Biochemist: The target is a PAS fold-3 domain-containing protein from Rhodothermus.

Target sequence: MPMEIIKPKSASSIRKRFQQQETLDPRLPMLLLNADSDIQHITPAARMLLEYPDRQPLDPCFFTHVHSRNLQQVWHDLAAMTRQRKQQASWLLRLRTGRGHWRWFQVRARNLLAEQGGILLLLQPLQQA

Starting minibinder: VPDDDEMTPDEQFAEFRRAFEPVVEEALRLGGGRLTPSNFRTLSKILAVLKRMYLEAKARAAQ

Predicted structure:
């Protein structure tokens, strides 16, 4: 019966493990963006730095948190990543927190769309207690 | 709070306009002269949030 192709459960299990374990250490302040720059995942450390504690809702559109002075460069770089024309970016930008404050971050972006379906952002706050 | 930059609400809105225009132009270029549905949704969200922030800042300054 050459017409029956049975994909073993191991392929599904491998993909599930890969999705759950390889991109987001909860102790590191990270966001995972999809190809539309919507936040698909935010680590507990990132929630703390952005002042969205626990399960406080945040707008999944990353750009809504970015200060207008930073908007053009961030948009340009993320658009280039989704077209696979750029693999990394580093920005010094202000992000609006859940308490309504602007806070400076060094943000490093790594394009993992091909490998993991997302763009990974690492947030490093500048000189803030 | 937009006041952290020491700009008035009107100055912040003018800066928003300057920053937003080239983003819209790039989105149009990437979509062949029109906004893709995804870019339209994203740009609409950005505009709504920034307009709300401007109106809130304007209301606070009027008090």
């Amino acid at each position: 019966m050459p017409m029956e192709i049975i994909k073993p459960k191991s392929a599904s299990s491998i993909r599930k493990r890969f999705q759950q374990q390889e991109t987001l250490d909860p102790r590191l302040p990270m966001l995972l963006l999809n190809a539309d720059s919507d936040i698909q995942h935010i680590t507990p450390a990132a929630r703390m730095l952005l002042e969205y504690p626990d399960r406080q809702p945040l707008d999944p559109c990353f750009f809504t948190h970015v200060h207008s002075r930073n908007l053009q460069q961030v948009w340009h770089d993320l658009a280039a990543m989704t077209r696979q024309r750029k693999q990394q970016a580093s920005w010094l930008l202000r992000l609006r927190t859940g308490r309504g404050h602007w806070r400076w971050f060094q943000v490093r972006a790594r394009n993992l769309l091909a490998e993991q379906g997302g763009i990974l952002l690492l947030l490093q706050p500048l000189q803030q207690a | 709070v937009p006041d952290d930059d020491e700009m008035t609400p009107d100055e912040q809105f003018a800066e928003f306009r300057r920053a937003f225009e080239p983003v819209v132009e790039e989105a149009l270029r990437l979509g062949g002269g029109r906004l893709t549905p995804s870019n339209f949704r994203t740009l609409s969200k950005i505009l709504a949030v920034l307009k709300r922030m401007y109106l809130e800042a304007k209301a606070r300054a009027a008090q």

All structures and binding outcomes here are computed predictions, not measurements.

What does histidine in place of the binder's Lys45 do?

Structural biologist: Lys45, in helix 2, only grazes the target's Asp38, Cys61 and Thr64. The variant is predicted to bind far worse, and it has no reliable placement on the target. Histidine is shorter and mostly neutral, so it may lack the reach and charge that suit this acidic neighborhood.

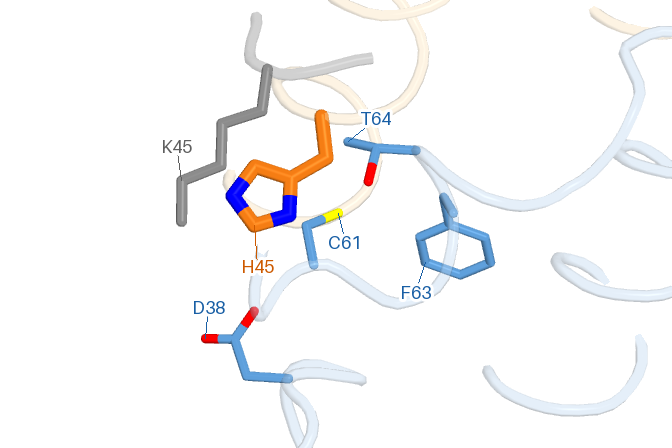
Histidine (orange) in place of Lys45 (gray), with target Asp38, Cys61, Phe63 and Thr64 in blue. Here and below, any dashes link polar atoms that lie close in one sampled model; a bond that most other predictions lack is treated as absent in the text.

Biochemist: And leucine in place of Met7?

Structural biologist: This binder loop residue just brushes target Arg69. By the score, the variant is far inferior to the starting design, which remains the incumbent, our best so far. No trustworthy complex emerges, and so light a contact doesn't explain why.

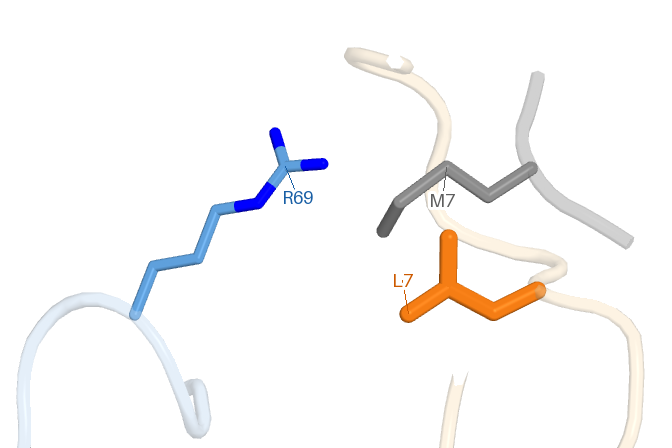
Leucine in place of Met7, with target Arg69.

Biochemist: What about valine in place of Ile46?

Structural biologist: Ile46, in helix 2, rests against target Phe63 and Leu71. This variant is predicted to bind better and becomes the incumbent. Valine keeps both partners and adds target Trp75 as the binder shifts. Binder Gln12 and Asn39 gain hydrogen bonds to target Ser68 and Thr82, respectively, while helix 1 loses some packing. The smaller hydrophobic side chain may let the helices settle more favorably.

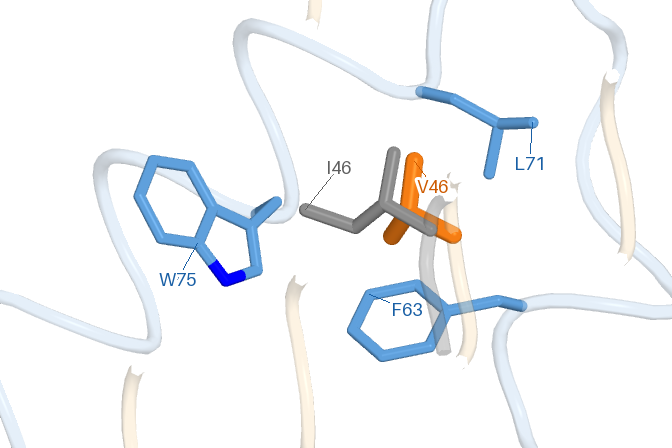
Valine in place of Ile46, with target Phe63, Leu71 and Trp75 and the old binder overlaid on the new pose.

Biochemist: With Val46 carried forward, how does aspartate in place of Asn39 fare?

Structural biologist: From helix 2, Asn39 hydrogen-bonds to target Thr82 and Arg83, touches Ala79, and has a backbone hydrogen bond with Trp75. Predicted binding is worse. Aspartate forms a salt bridge with target Arg83 but gives up the other partners, suggesting that the charge pair cannot replace the amide's network.

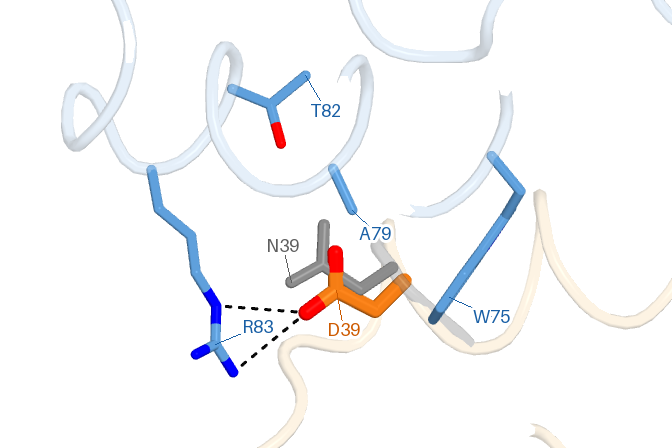
Aspartate in place of Asn39, with target Trp75, Ala79, Thr82 and Arg83.

Biochemist: And phenylalanine in place of Leu43?

Structural biologist: Leu43, also in helix 2, lies against target Trp75. The variant is inferior by the score. Phenylalanine meets the same tryptophan, while binder Asn39 loses its hydrogen bond to target Arg83 and binder Arg52 gains one to target Thr64. The larger ring may disturb the neighboring fit.

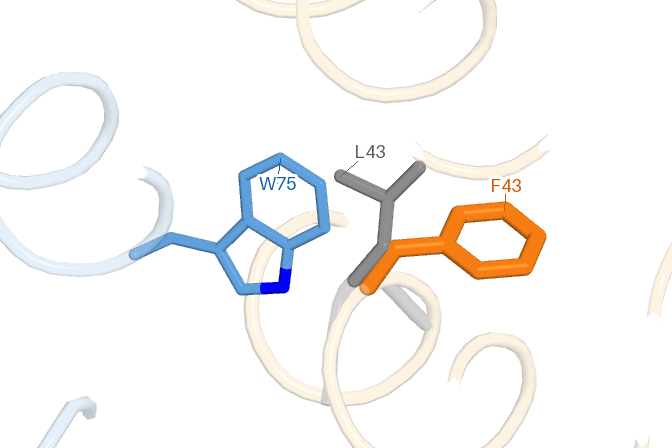
Phenylalanine in place of Leu43, with target Trp75.

Biochemist: What happens with leucine in place of Val49?

Structural biologist: Val49 sits in helix 2 against target Phe63, Thr64 and Leu71. With leucine, the design is predicted to bind much worse than the incumbent. Its bound position is uncertain; perhaps there is too little room for a longer side chain.

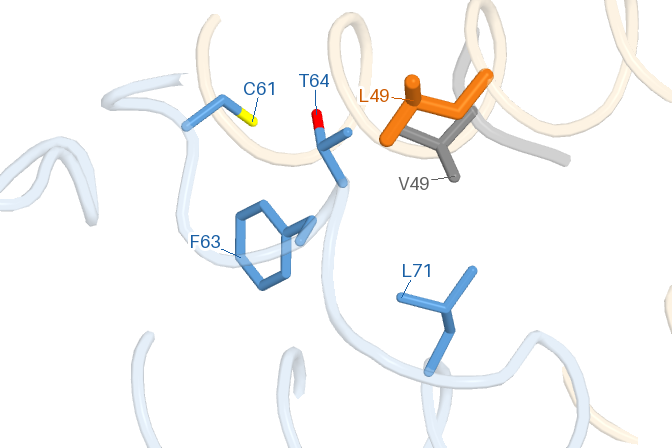
Leucine in place of Val49, with target Cys61, Phe63, Thr64 and Leu71.

Biochemist: How about asparagine in place of Glu15?

Structural biologist: Glu15, in helix 1, lies along target Arg69 and forms a salt bridge with it. The score is essentially unchanged, so the incumbent stays. Asparagine only skims target Ser68 and Arg69, which suggests the salt bridge is dispensable here.

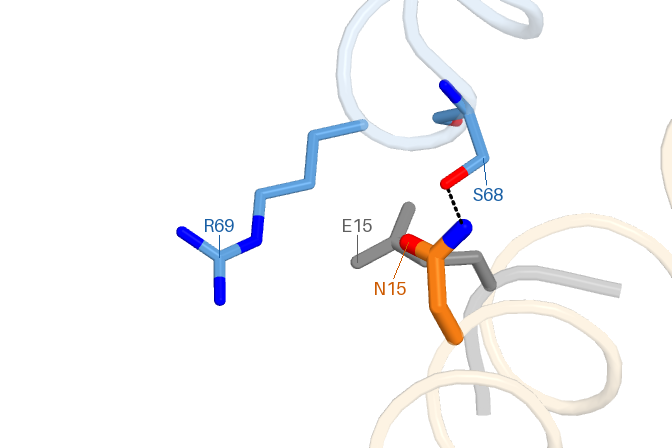
Asparagine in place of Glu15, with target Ser68 and Arg69.

Biochemist: And glutamine in place of Lys45?

Structural biologist: In the incumbent, Lys45 forms a salt bridge with target Asp38, hydrogen-bonds to the Asp36 backbone, and leans on Cys61 and Phe63. The variant is far inferior by the score, with no dependable bound arrangement. Glutamine can donate hydrogen bonds but is neutral, so the missing charge is a plausible cause.

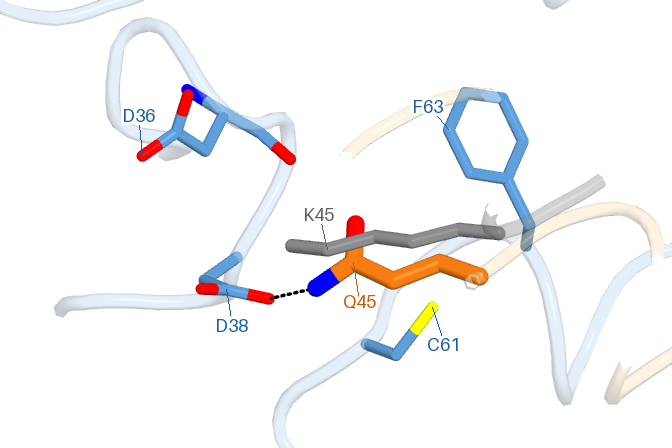
Glutamine in place of Lys45, with target Asp36, Asp38, Cys61 and Phe63.

Biochemist: What does leucine in place of Lys45 give?

Structural biologist: It replaces a side chain engaging both the target's aspartates and its Cys61 and Phe63. Binding is predicted to be far worse, and the new contacts cannot be trusted. Hydrophobic character alone apparently cannot stand in for a long chain with a charged tip.

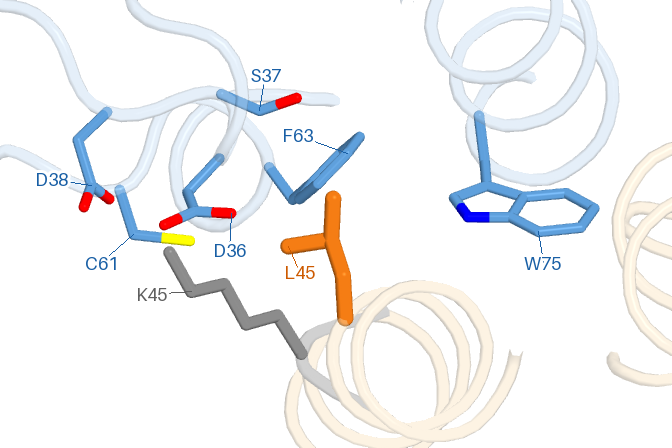
Leucine in place of Lys45, overlaid on the earlier pose, with target Asp36, Asp38, Cys61 and Phe63.

Biochemist: And proline in place of Arg41?

Structural biologist: Arg41, in helix 2, makes a salt bridge with target Asp36. By the score this variant is greatly inferior, and it cannot be placed with confidence. Proline removes both the charge and a backbone hydrogen-bond donor, so lost attraction or a distorted helix could be responsible.

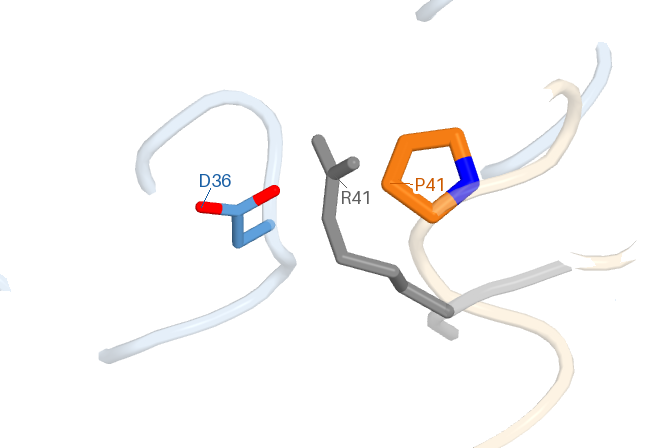
Proline in place of Arg41, with target Asp36.

Biochemist: What about tyrosine in place of Lys45?

Structural biologist: The lysine's contacts with target Asp36, Asp38, Cys61 and Phe63 are again at stake. The variant is predicted to bind far worse, leaving its bound geometry unresolved. Histidine, glutamine, leucine and tyrosine differ widely, but all lack a dependable positive charge, the likeliest common explanation.

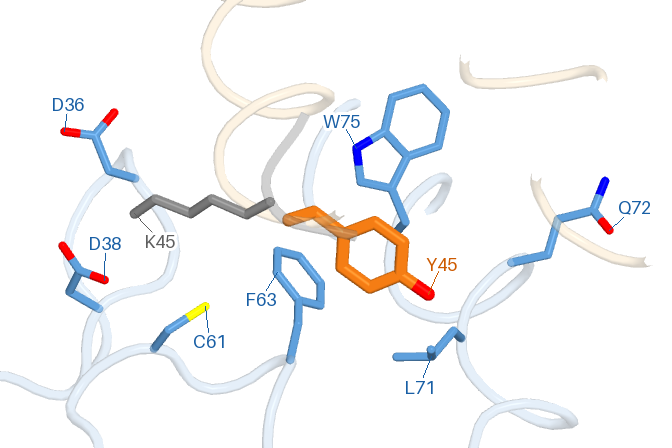
Tyrosine in place of Lys45, with target residues including Asp36, Asp38, Phe63 and Trp75.

Biochemist: How does valine in place of Thr42 compare?

Structural biologist: Thr42, in helix 2, touches target Asp36 and Phe63 and hydrogen-bonds to Trp75. The result is far inferior by the score. Valine still touches those residues but cannot make the hydrogen bond. Although helix 1 gains packing, binder Asn39 loses target Ala79 and Thr82, and binder Lys45 loses target Phe63. Since valine and threonine have similar shapes, the hydroxyl probably matters.

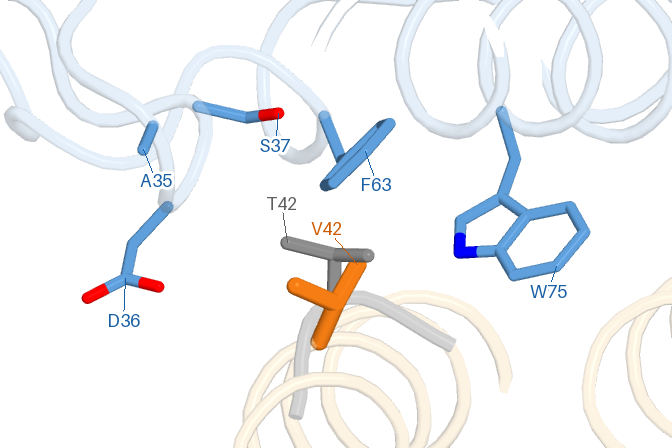
Valine in place of Thr42, with target Ala35, Asp36, Ser37, Phe63 and Trp75.

Biochemist: And alanine in place of Leu30?

Structural biologist: Leu30, in helix 1, has no consistent target contact in the incumbent. Predicted binding is better, making this the new incumbent. Alanine has no lasting contact either, though binder Glu56 gains a distant salt bridge with target Arg96. The local contacts don't explain the improvement.

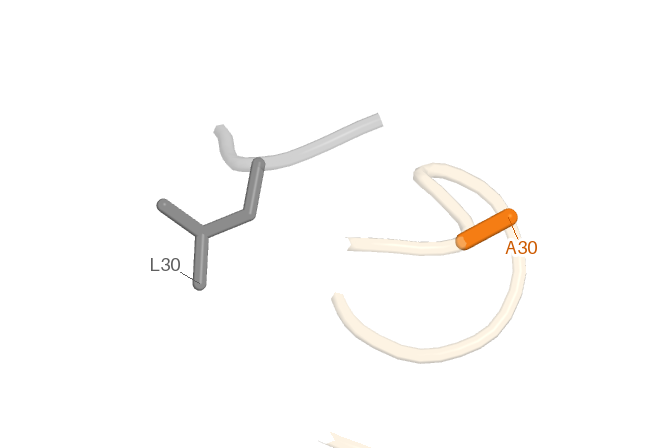
Alanine in place of Leu30, with the old binder overlaid on the new pose and no target residue near enough to draw.

Biochemist: Keeping Ala30 and Val46, what does arginine in place of Leu50 do?

Structural biologist: Leu50, in helix 2, presses against target Ser68 and Leu71. The variant is superior by the score and takes over as incumbent. Arginine hydrogen-bonds to that serine, and the binder shifts. In its loop, Asp3 pairs with target Arg69 and Asp4 hydrogen-bonds to target His67, while Asp5 lets go of target His67, Arg94 and Trp102. A polar tip may suit the serine better, though the rearranged loop could also contribute.

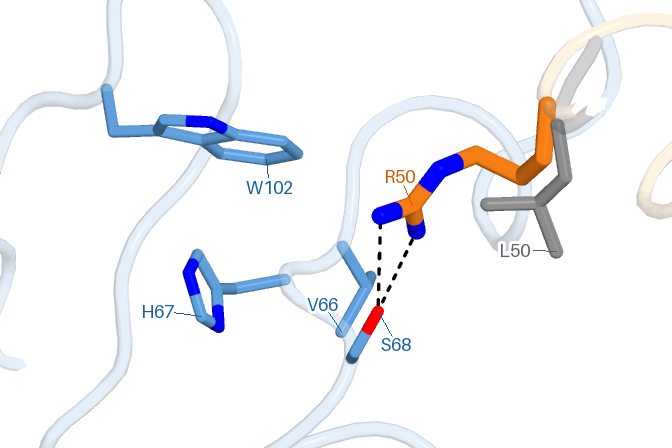
Arginine in place of Leu50, with target Val66, His67, Ser68 and Trp102 and the old binder overlaid on the new pose.

Biochemist: What about tyrosine in place of Asp4?

Structural biologist: That loop aspartate touches and hydrogen-bonds to target His67 and Trp102. The variant is predicted to bind about as well, and the incumbent stands. Tyrosine rests on the histidine without those hydrogen bonds, and binder Asp3 loses its salt bridge. Either aromatic packing compensates or these loop bonds may contribute little.

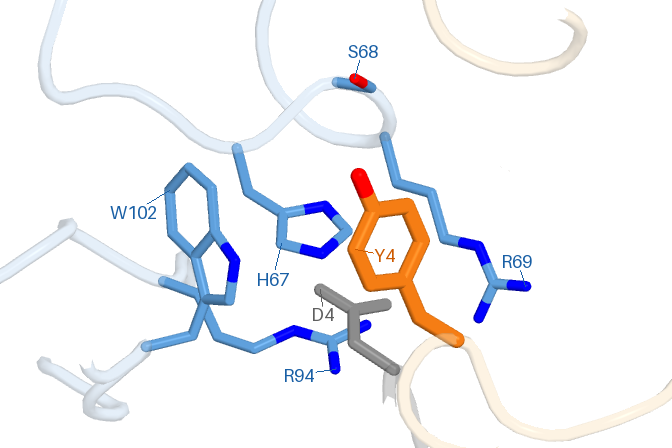
Tyrosine in place of Asp4, with target His67, Ser68, Arg69, Arg94 and Trp102.

Biochemist: And valine in place of Glu15?

Structural biologist: Glu15 still has its packing and salt bridge with target Arg69. This mutation leaves the design inferior by the score. Valine hardly reaches the arginine, and the binder shifts: its Asp4 trades target Trp102 for Arg69, and its Ala19 leaves target Ser68. Asparagine is tolerated without the salt bridge, albeit in an earlier incumbent, so valine's branched, nonpolar side chain may matter more than the lost charge.

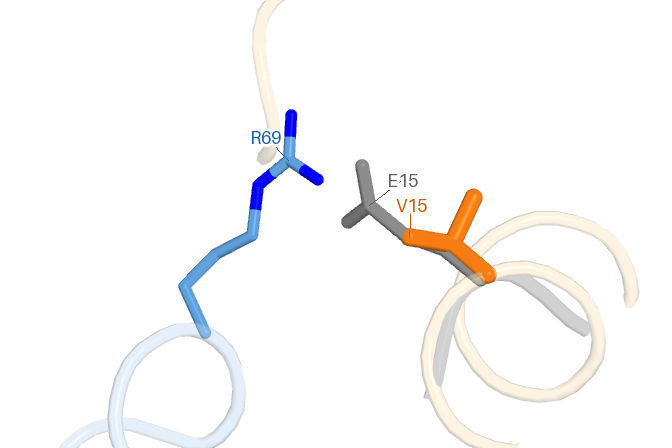
Valine in place of Glu15, with target Arg69 and the old binder overlaid on the new pose.

Biochemist: Which design is best overall?

Structural biologist: The one with alanine in place of Leu30, valine in place of Ile46 and arginine in place of Leu50. It is predicted to bind far better than the start, with a confidently modelled interface.

Final sequence: VPDDDEMTPDEQFAEFRRAFEPVVEEALRAGGGRLTPSNFRTLSKVLAVRKRMYLEAKARAAQ

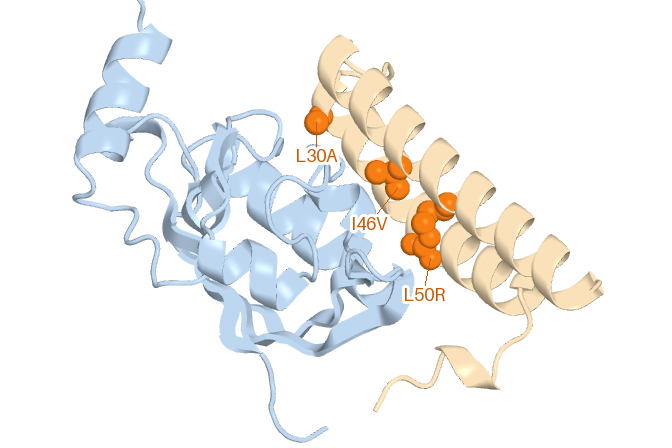
The final complex, with the target pale blue, the binder pale orange and side chains that differ from the start as orange spheres.

Biochemist: So what does this target want from a binder?

Structural biologist: The predictions favor modestly sized hydrophobic side chains over the target's Phe63, Thr64, Leu71 and Trp75, supplied by binder Val23, Ala27, Leu43, Val46 and Val49. Beside them, they favor positive charge: in the final model, binder Arg41 pairs with target Asp38 and binder Lys45 with target Asp59, although the acidic partners vary between designs.

They also favor neutral polar residues at binder positions 39 and 42, next to target Trp75, arginine at 50 reaching target Ser68, and, for unclear reasons, alanine at 30. Binder positions 4 and 15 allow some variation.

The changes they disfavor in the binder are replacing Lys45, adding bulk at 43 or 49, removing the hydroxyl at 42, and introducing proline at 41, aspartate at 39, valine at 15 or leucine at 7.